A binder for the DNA-binding protein YbaB from Actinopolymorpha has to grip a surface built largely from helices rich in leucine, alanine and valine, with a few aromatic and polar residues among them. Such a surface offers few charges to pair with, so the chemical problem is how to fit side chains around mostly nonpolar bumps and hollows. The starting minibinder brings 63 residues and five β-strands to the job.

The structures and binding changes described here are a computational model's predictions, and none is an experimental observation. Each step mutates the best design so far, called the reference, and is compared with it.

Target sequence: MSTDEYEKLLKAASSQLEAVQAATAKLGSIEGAGETADGRVRVRVISGAVRALEIDPRAMRMASEDLAAAVLEAIQLATDDANRKMAEIFEMVAPGAGASITGLGDPTKASESPDSIQASIDGIIESLQRGFREGL

Starting binder: SEVRVDLEIKENTITITLTVKAFFFNKELKATYKIDKDGLKITWELKDIKTGLSRSKTITIPN

Predicted complex (target, then binder):
């Protein structure tokens, strides 16, 4: 492998490593939120755990079964919100550069899908091709 | 929850692995940068850690 080849390899990998390291900070601060009962039941999920549950006193007029269901639903909503935010960060890192969170992947899915993966790949290809033409 | 970054460096290959394990989110992203006579090959793989299902793609940026 030539010196020029090693420099290309190191440059590309270093740029990705910087993006990955920045993503770890964002992933560590993800917070999901969910609300039910017209905002009278509110849940926050932080770092993969339920960390806050707030019940407005007006919610205490609900039957206990209905309040319990509202709490469970708010937890699910907060978890879904956190999942969406984590998936968006992964999709941003996966394309390598340049693609906006709103323009990548399938925002309705947290699992791997061919269409979401293909969109991420296209962004990576475009970014790397641009970088090679401009600086290499 | 766990967020890890692993880096592996070999003669012509660099591999970067980002792993996230939480109750509701278990994903691994692996990016492999390899240079050979055809150019720079980039492979990425997204894996769901719980199910083992993965998707990957390799592209080559020519010399």
């Amino acid at each position: 492998m030539s010196t020029d080849e090693y420099e290309k390899l190191l440059k590309a990998a270093s740029s990705q490593l910087e993006a990955v390291q920045a993503a770890t900070a964002k992933l560590g601060s993800i917070e999901g939120a969910g609300e039910t009962a017209d905002g009278r039941v509110r849940v926050r999920v932080i770092s993969g755990a339920v960390r806050a549950l707030e019940i407005d006193p007006r919610a205490m007029r609900m039957a206990s079964e209905d309040l319990a269901a509202a709490v469970l639903e708010a937890i699910q909503l907060a978890t879904d919100d956190a999942n969406r935010k984590m998936a968006e960060i992964f999709e941003m890192v996966a394309p390598g550069a340049g693609a906006s969170i709103t323009g990548l992947g399938d925002p309705t899915k947290a699992s791997e899908s061919p269409d979401s993966i293909q969109a991420s790949i296209d962004g990576i290809i475009e970014s790397l091709q641009r970088g090679f033409r401009e600086g290499l | 929850s766990e967020v890890r970054v692993d880096l592996e460096i070999k003669e012509n290959t660099i591999t970067i692995t980002l792993t996230v394990k939480a109750f509701f989110f278990n994903k691994e992203l692996k990016a492999t940068y390899k240079i050979d006579k055809d150019g720079l090959k980039i492979t990425w793989e997204l894996k769901d850690i719980k199910t083992g299902l993965s998707r990957s793609k390799t592209i080559t940026i020519p010399n």

## Step 1: Positions 29 and 61

Leu29→Val + Ile61→Phe is predicted to diminish binding. Leu29 touches the target's Phe90, Val93 and Ala94, whereas the shorter valine reaches only Phe90. Phe61 adds contacts with the target's Gln129 and Arg133, but these may not repay the thinner coverage in the middle of the site. The starting design remains the reference.

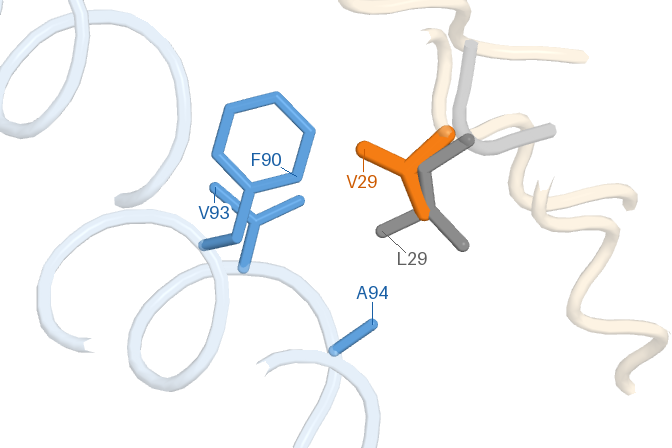
Leu29→Val beside the target's Phe90, Val93 and Ala94, with the old side chain in gray, the new one in orange and target residues in blue. These views use one predicted model apiece and draw its polar contacts as dashes; a bond that most other predictions lack is treated as absent in the text.

## Step 2: Positions 22, 44 and 55

Ala22→Leu + Trp44→His + Arg55→Ile gives a predicted gain. Alanine only grazes the target's Gly48, while leucine covers Ser47, Gly48 and Met86. His44 trades tryptophan's contacts with the target's Ile121 and Ile124 for Ala94, Phe132 and a hydrogen bond to Gln16. Ile55 lies against the target's Ile124, Ile125 and Leu128, plausibly better company for a hydrocarbon than for a charge. Any of the three could be responsible, and all enter the reference.

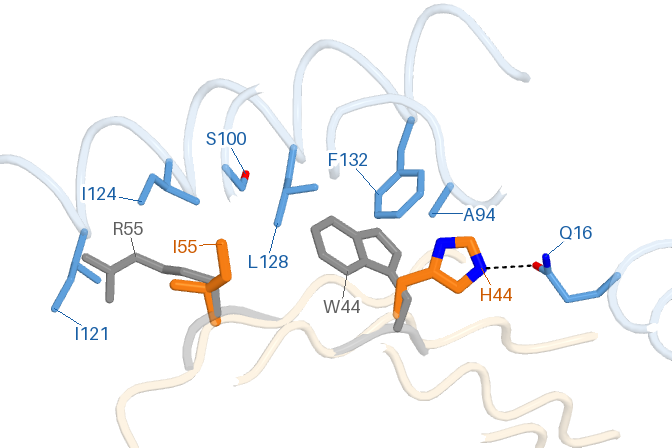
Arg55→Ile and Trp44→His, with target residues including Gln16, Ala94, Ile124, Leu128 and Phe132.

## Step 3: Positions 18, 22, 23 and 57

With Leu18→Ile + Leu22→Tyr + Phe23→Gln + Lys57→Met, predicted binding is weaker. Ile18 picks up the target's Val93 but leaves Leu27 and Phe90, suggesting that the position of the branch matters. Tyr22 gains a hydrogen bond to the target backbone at Leu27, while Met57 gives up one at Gln129. Gln23 stays peripheral, and the binder's His44 loses its hydrogen bond. The reference is unchanged.

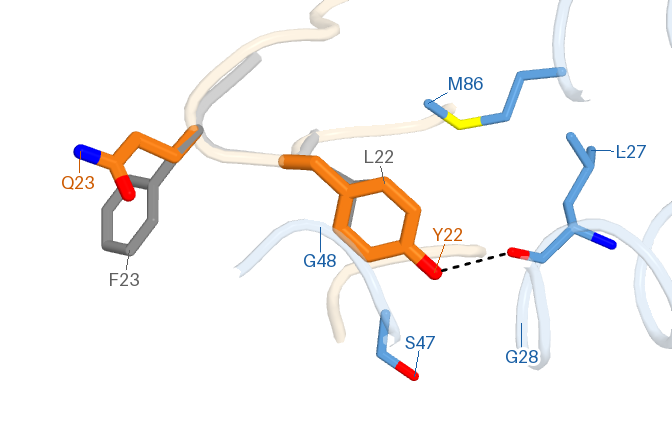
Leu22→Tyr and Phe23→Gln near the target's Leu27, Ser47, Gly48 and Met86.

## Step 4: Positions 44, 46 and 57

His44→Leu + Leu46→Ala + Lys57→Asp brings a large predicted loss and is dropped. Leu46 sits among the target's Phe90, Ser100, Ile101 and Leu104, of which alanine retains only Ile101. Leu44 cannot hydrogen-bond to the target's Gln16, and Asp57 puts a negative charge near its Asp122. Lost packing, a lost hydrogen bond and repulsion may all contribute.

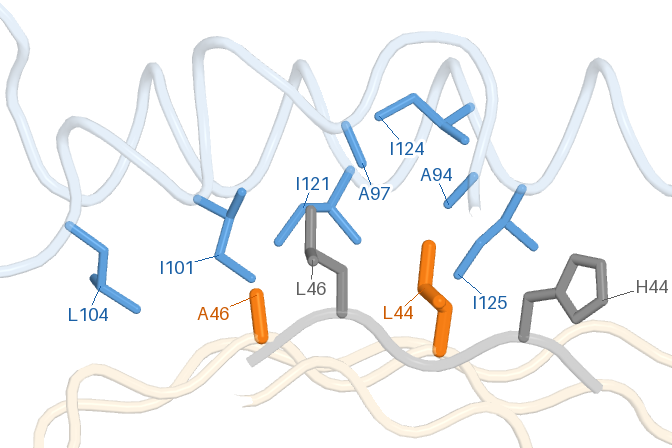
Leu46→Ala and His44→Leu, with target residues including Ala94, Ile101, Leu104 and Ile125.

## Step 5: Positions 16, 24 and 33

The Ile16→Glu + Phe24→Glu + Tyr33→Glu variant is expected to be a far weaker binder, and is discarded. The model cannot place it reliably. In the reference, Ile16 and Tyr33 cover the target helix from Ala12 to Val20, and Phe24 meets its Val45, Gly48 and Thr79. Burying three carboxylates on these uncharged patches would probably cost too much in lost hydration.

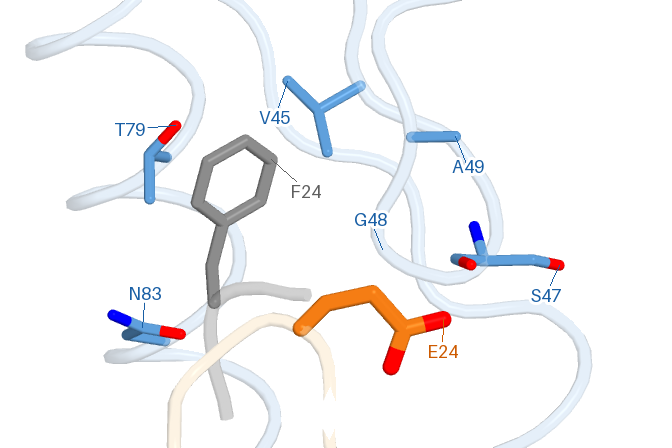
Phe24→Glu overlaid near the target's Val45, Gly48, Thr79 and Asn83.

## Step 6: Positions 12, 14, 29 and 61

Asn12→Tyr + Ile14→Tyr + Leu29→Asn + Ile61→Gln is predicted to diminish binding sharply, leaving no trustworthy binding arrangement. Asn12 and Ile61 are marginal contacts in the reference, so the other two mutations are likelier suspects. Tyrosine may crowd the target's Leu9 and Ala13, and Asn29 would offer a polar amide to its Phe90, Val93 and Ala94. None is kept.

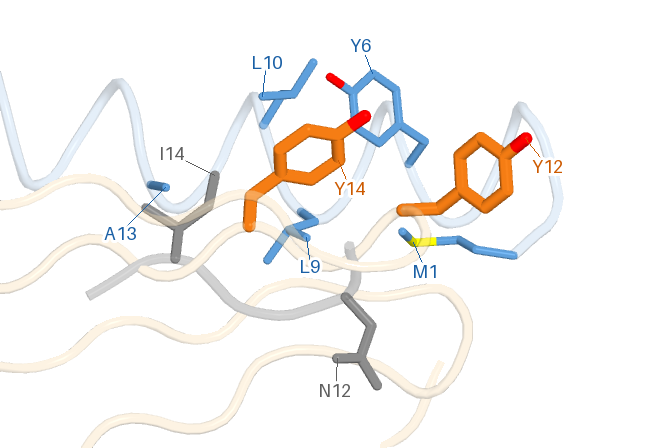
Ile14→Tyr and Asn12→Tyr overlaid near the target's Met1, Tyr6, Leu9, Leu10 and Ala13.

## Step 7: Positions 1, 18, 46 and 63

For Ser1→Asn + Leu18→Ile + Leu46→Arg + Asn63→Ile, the predicted loss is large, and the binder's placement is uncertain. The two terminal residues hardly engage the target to begin with. Arg46, however, would push a charge toward the target's Phe90, Ile101 and Leu104, and Ile18 may fit poorly, as in step 3. The reference stands.

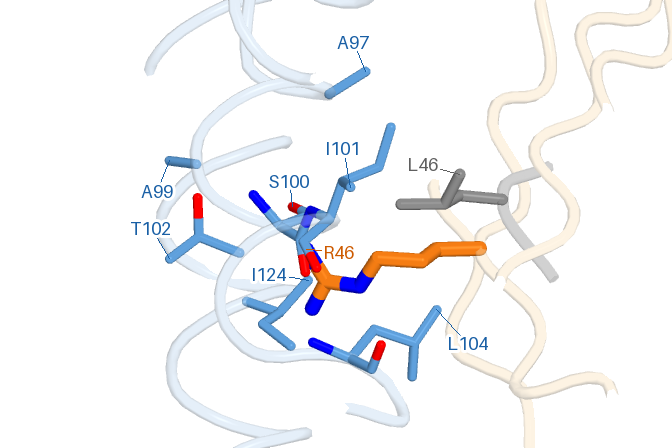
Leu46→Arg overlaid near target residues including Ala97, Ser100, Ile101 and Leu104.

## Step 8: Positions 24 and 40

Predicted binding is weaker with Phe24→Asp + Leu40→Ile. Aspartate forms a hydrogen bond to the target's Asn83 but abandons Val45, Gly48 and Thr79, which the binder's Phe23 takes over. Ile40 adds a contact with the target's Leu9. The new contacts apparently do not offset the original ring's fit or the cost of a charge here, and the pair is set aside.

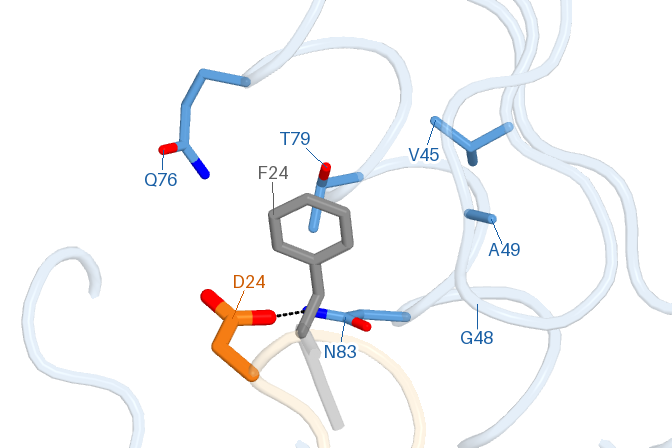
Phe24→Asp near the target's Val45, Gly48, Thr79 and Asn83.

## Step 9: Positions 25 and 47

Phe25→Leu + Lys47→Leu produces a large predicted loss. Phe25 spans the target's Asn83, Met86, Phe90 and Ile101, whereas Leu25 meets Leu27, Ser47 and Met86 in a different binding orientation. Since position 47 has little contact either way, the broad aromatic ring looks like the missing anchor. Neither mutation is retained.

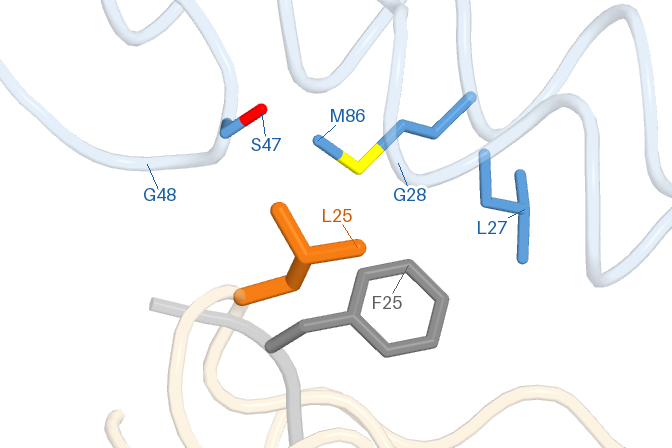
Phe25→Leu with the target's Leu27, Gly28, Ser47, Gly48 and Met86.

## Step 10: Positions 11, 23 and 46

Glu11→Leu + Phe23→Ala + Leu46→Ala is expected to make a much weaker binder, with no dependable structure for the complex. Glu11 and Phe23 only skim the target in the reference. Suspicion therefore falls on Ala46, whose lone methyl group would leave space beside the target's Phe90 and Leu104, as in step 4. The reference holds.

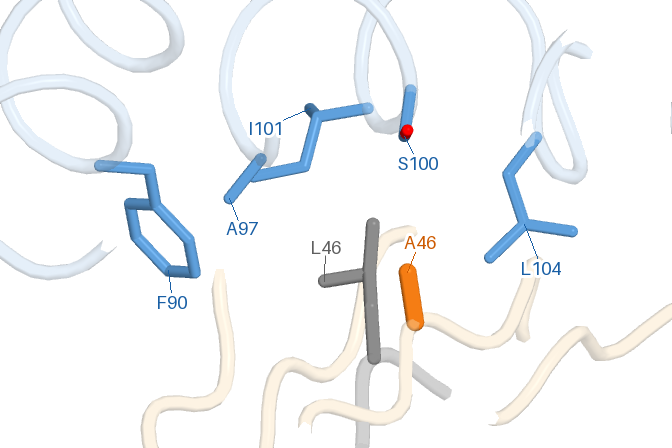
Leu46→Ala overlaid among the target's Phe90, Ala97, Ser100, Ile101 and Leu104.

## Step 11: Positions 25 and 55

Phe25→His + Ile55→Leu is a predicted loss, and is not carried forward. The binder reorients: His25 hydrogen-bonds to the target backbone at Gly28, far from phenylalanine's old partners, and Leu55 meets the target's Ala87 and Phe90 instead of Ile124, Ile125 and Leu128. A smaller, polar ring may be unable to hold the original arrangement.

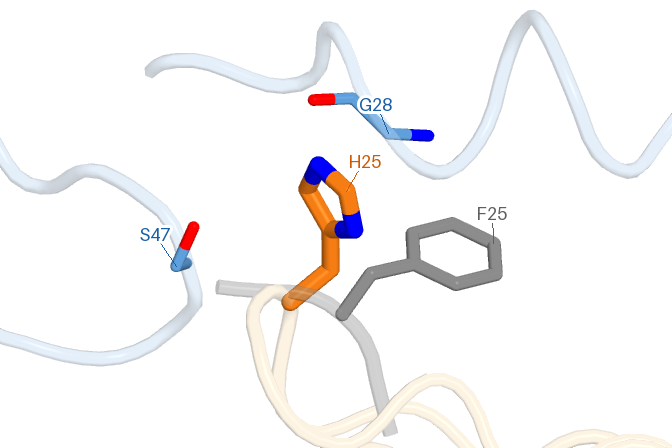
Phe25→His with the target's Gly28 and Ser47.

## Step 12: Positions 18, 25, 27 and 53

Predicted binding is far weaker after Leu18→Phe + Phe25→Glu + Lys27→Phe + Leu53→Trp, and the model settles on no convincing placement. The binder's Leu18, Phe25 and Lys27 all touch the target's Phe90, so that patch faces two bulky rings and a charge at once. Phe27 also cannot reproduce lysine's hydrogen bond to the target backbone at Leu104. All four mutations are dropped.

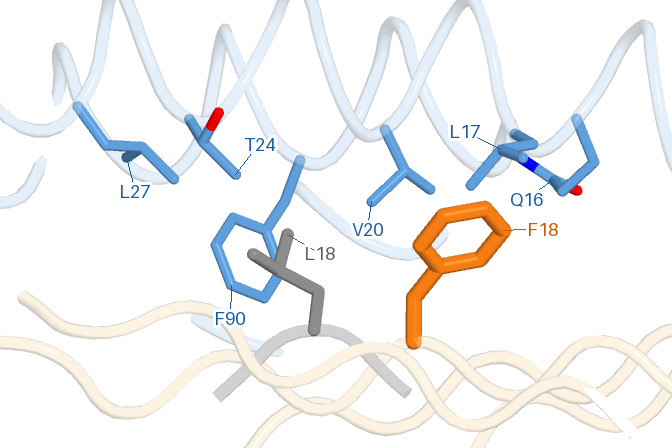
Leu18→Phe overlaid near target residues including Val20, Thr24, Leu27 and Phe90.

## Step 13: Positions 31 and 35

Ala31→Phe + Ile35→Leu is predicted to boost binding. Alanine reaches only the target's Gln16, but phenylalanine bridges two helices, touching Gln16 and Val20 on one and Val93 and Ala94 on the other. Leu35 adds the target's Tyr6 to Met1, Glu5 and Leu9. The wider coverage seems to outweigh losses elsewhere, including the hydrogen bond from the binder's His44. Both mutations join the reference.

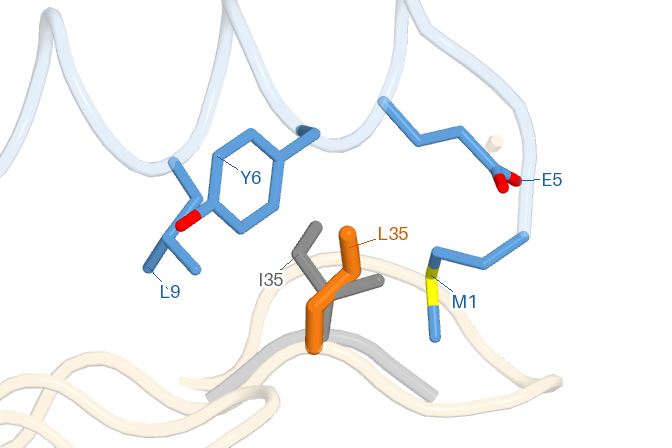
Ile35→Leu against the target's Met1, Glu5, Tyr6 and Leu9.

## Step 14: Positions 7, 14 and 16

Leu7→Val + Ile14→Thr + Ile16→Phe leads to a large predicted loss. Val7 has no lasting contact, Thr14 leaves the target's Ala13, and Phe16 exchanges the target's Gln16 and Val20 for Leu10. The binder shifts, and its Val3 and Leu18 lose the target's Leu27. The ring may be too bulky to lie close along this helix. The reference stays.

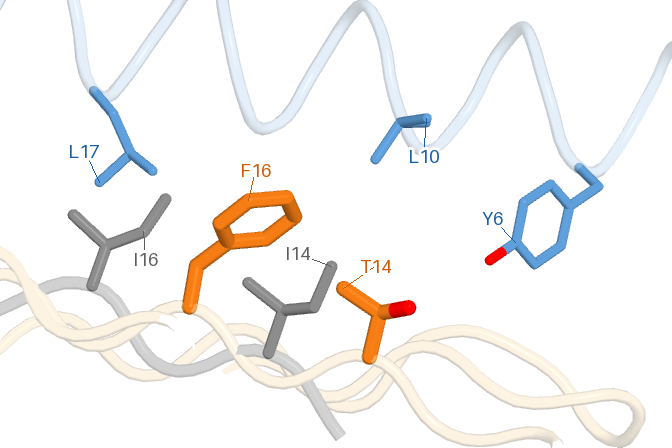
Ile16→Phe and Ile14→Thr with the target's Tyr6, Leu10 and Leu17.

## Step 15: Positions 33, 35 and 44

Tyr33→His + Leu35→Ile + His44→Tyr is expected to give a weaker binder, and is passed over. His33 keeps tyrosine's neighbors but not its hydrogen bond to the target's Gln16. Ile35 swaps the target's Tyr6 for Lys8, and Tyr44 moves from its Ala94 to Ile124 and Leu128. The binder's Leu29 also loses Ala94. These mixed changes single out no cause.

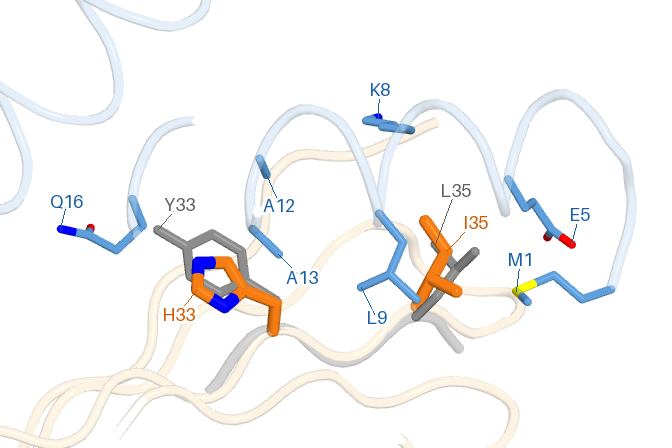
Tyr33→His and Leu35→Ile along the target from Met1 to Gln16.

## Step 16: Positions 5, 22, 25 and 34

With Val5→Pro + Leu22→Ile + Phe25→Leu + Lys34→Glu, predicted binding is much weaker. Proline lacks the backbone NH used in strand pairing and may distort the sheet, which could explain why the binder's Leu18 loses the target's Leu27 and Phe90. Ile22 gives up the target's Ser47 and Gly48, Leu25 gives up its Asn83, and Glu34 remains marginal. Nothing is kept.

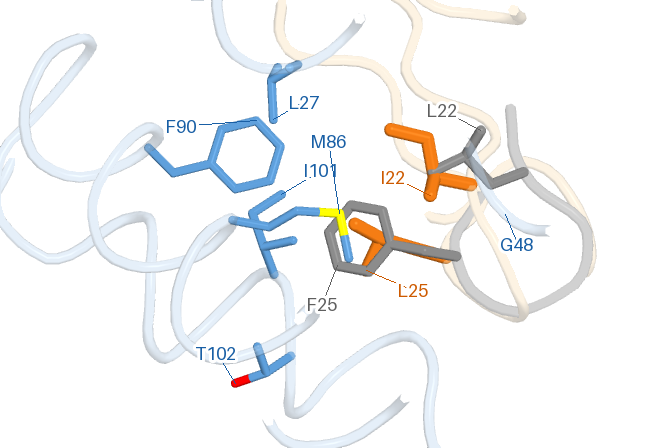
Phe25→Leu and Leu22→Ile near target residues including Met86, Phe90 and Ile101.

## Step 17: Positions 18 and 24

Leu18→Tyr + Phe24→Leu is predicted to diminish binding. Tyr18 hydrogen-bonds to both the side chain and backbone of the target's Thr24, but loses its Leu27. Leu24 merely brushes the target's Thr79, and the backbone hydrogen bond to Asn83 is gone. As in step 8, new hydrogen bonds apparently fail to make up for disturbed packing, so the reference is unchanged.

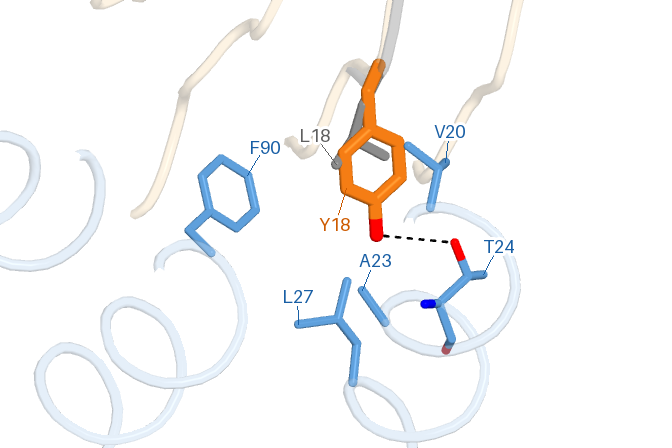
Leu18→Tyr with the target's Val20, Ala23, Thr24, Leu27 and Phe90.

## Step 18: Positions 3, 23, 33 and 50

Val3→Ile + Phe23→Gly + Tyr33→His + Lys50→Arg yields a predicted gain and becomes the reference. The contacts do not explain it: Ile3 keeps the target's Thr24 and Leu27, Gly23 and Arg50 contribute little directly, and His33 again lacks the hydrogen bond to its Gln16. The binder's Phe24 even loses contacts. Isoleucine may fill its space better, or glycine may relax the loop. His33 evidently need not be harmful, despite step 15.

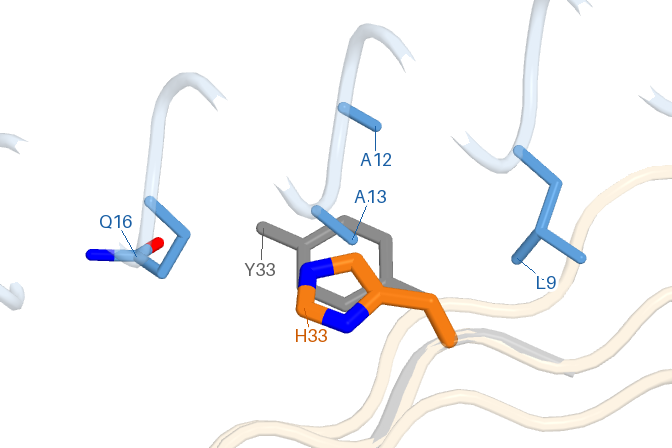
Tyr33→His beside the target's Leu9, Ala12, Ala13 and Gln16.

## Step 19: Positions 22, 40 and 55

Leu22→Met + Leu40→Glu + Ile55→Gln results in a large predicted loss and is rejected. Met22 loses the target's Met86, and Glu40 leaves its Lys8 and Leu9 despite the chance of a salt bridge. Position 55 is by now peripheral with either residue. The binder shifts and its Leu46 loses the target's Phe90, so weakened packing at the edges may be unsettling the center.

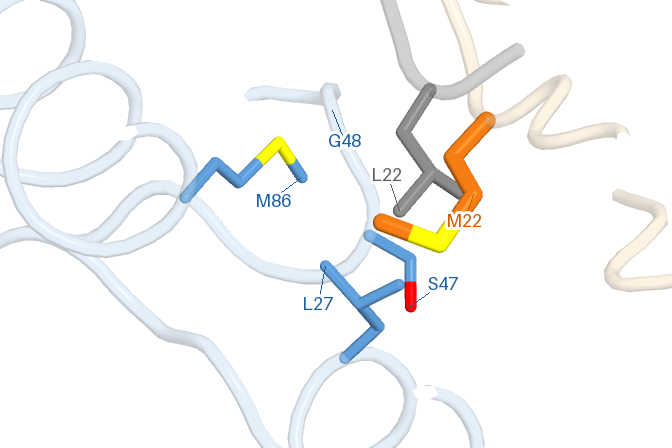
Leu22→Met near the target's Leu27, Ser47, Gly48 and Met86.

## What the predictions favor

The best design overall comes from step 18 and carries the mutations of steps 2, 13 and 18. It is expected to be a much stronger binder than the start, and its interface is modelled with confidence.

Final binder: SEIRVDLEIKENTITITLTVKLGFFNKELKFTHKLDKDGLKITHELKDIRTGLSISKTITIPN

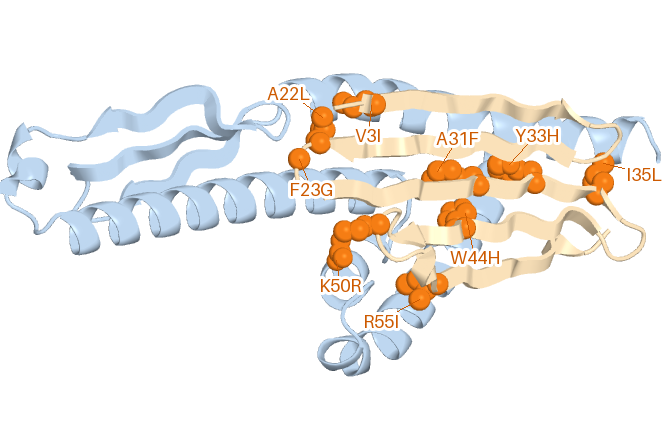
The final complex, with the target in pale blue, the binder in pale orange and the mutated side chains as orange spheres.

The predictions favor a continuous, mostly nonpolar face centered on the target's Phe90. Around it, the binder does best with leucine at 18, 29 and 46 and phenylalanine at 25, supported by Val20 and Lys27. A large ring at binder position 31 bridges the two helices, and leucine at 22 covers the target's Ser47 and Met86.

Along the target's first helix, aliphatic side chains are preferred: isoleucine at binder positions 3, 14 and 16, valine at 5, and leucine at 35 and 40. Position 33 accepts tyrosine or histidine, and position 23 needs no large side chain.

Because every step combines mutations, these preferences are inferences. They argue against putting new charges on nonpolar patches, shrinking the binder's residues 25, 29 or 46, crowding rings into 14, 16 or 18, and placing proline in a strand. Above all, the predictions favor keeping close nonpolar packing over trading it for an extra hydrogen bond.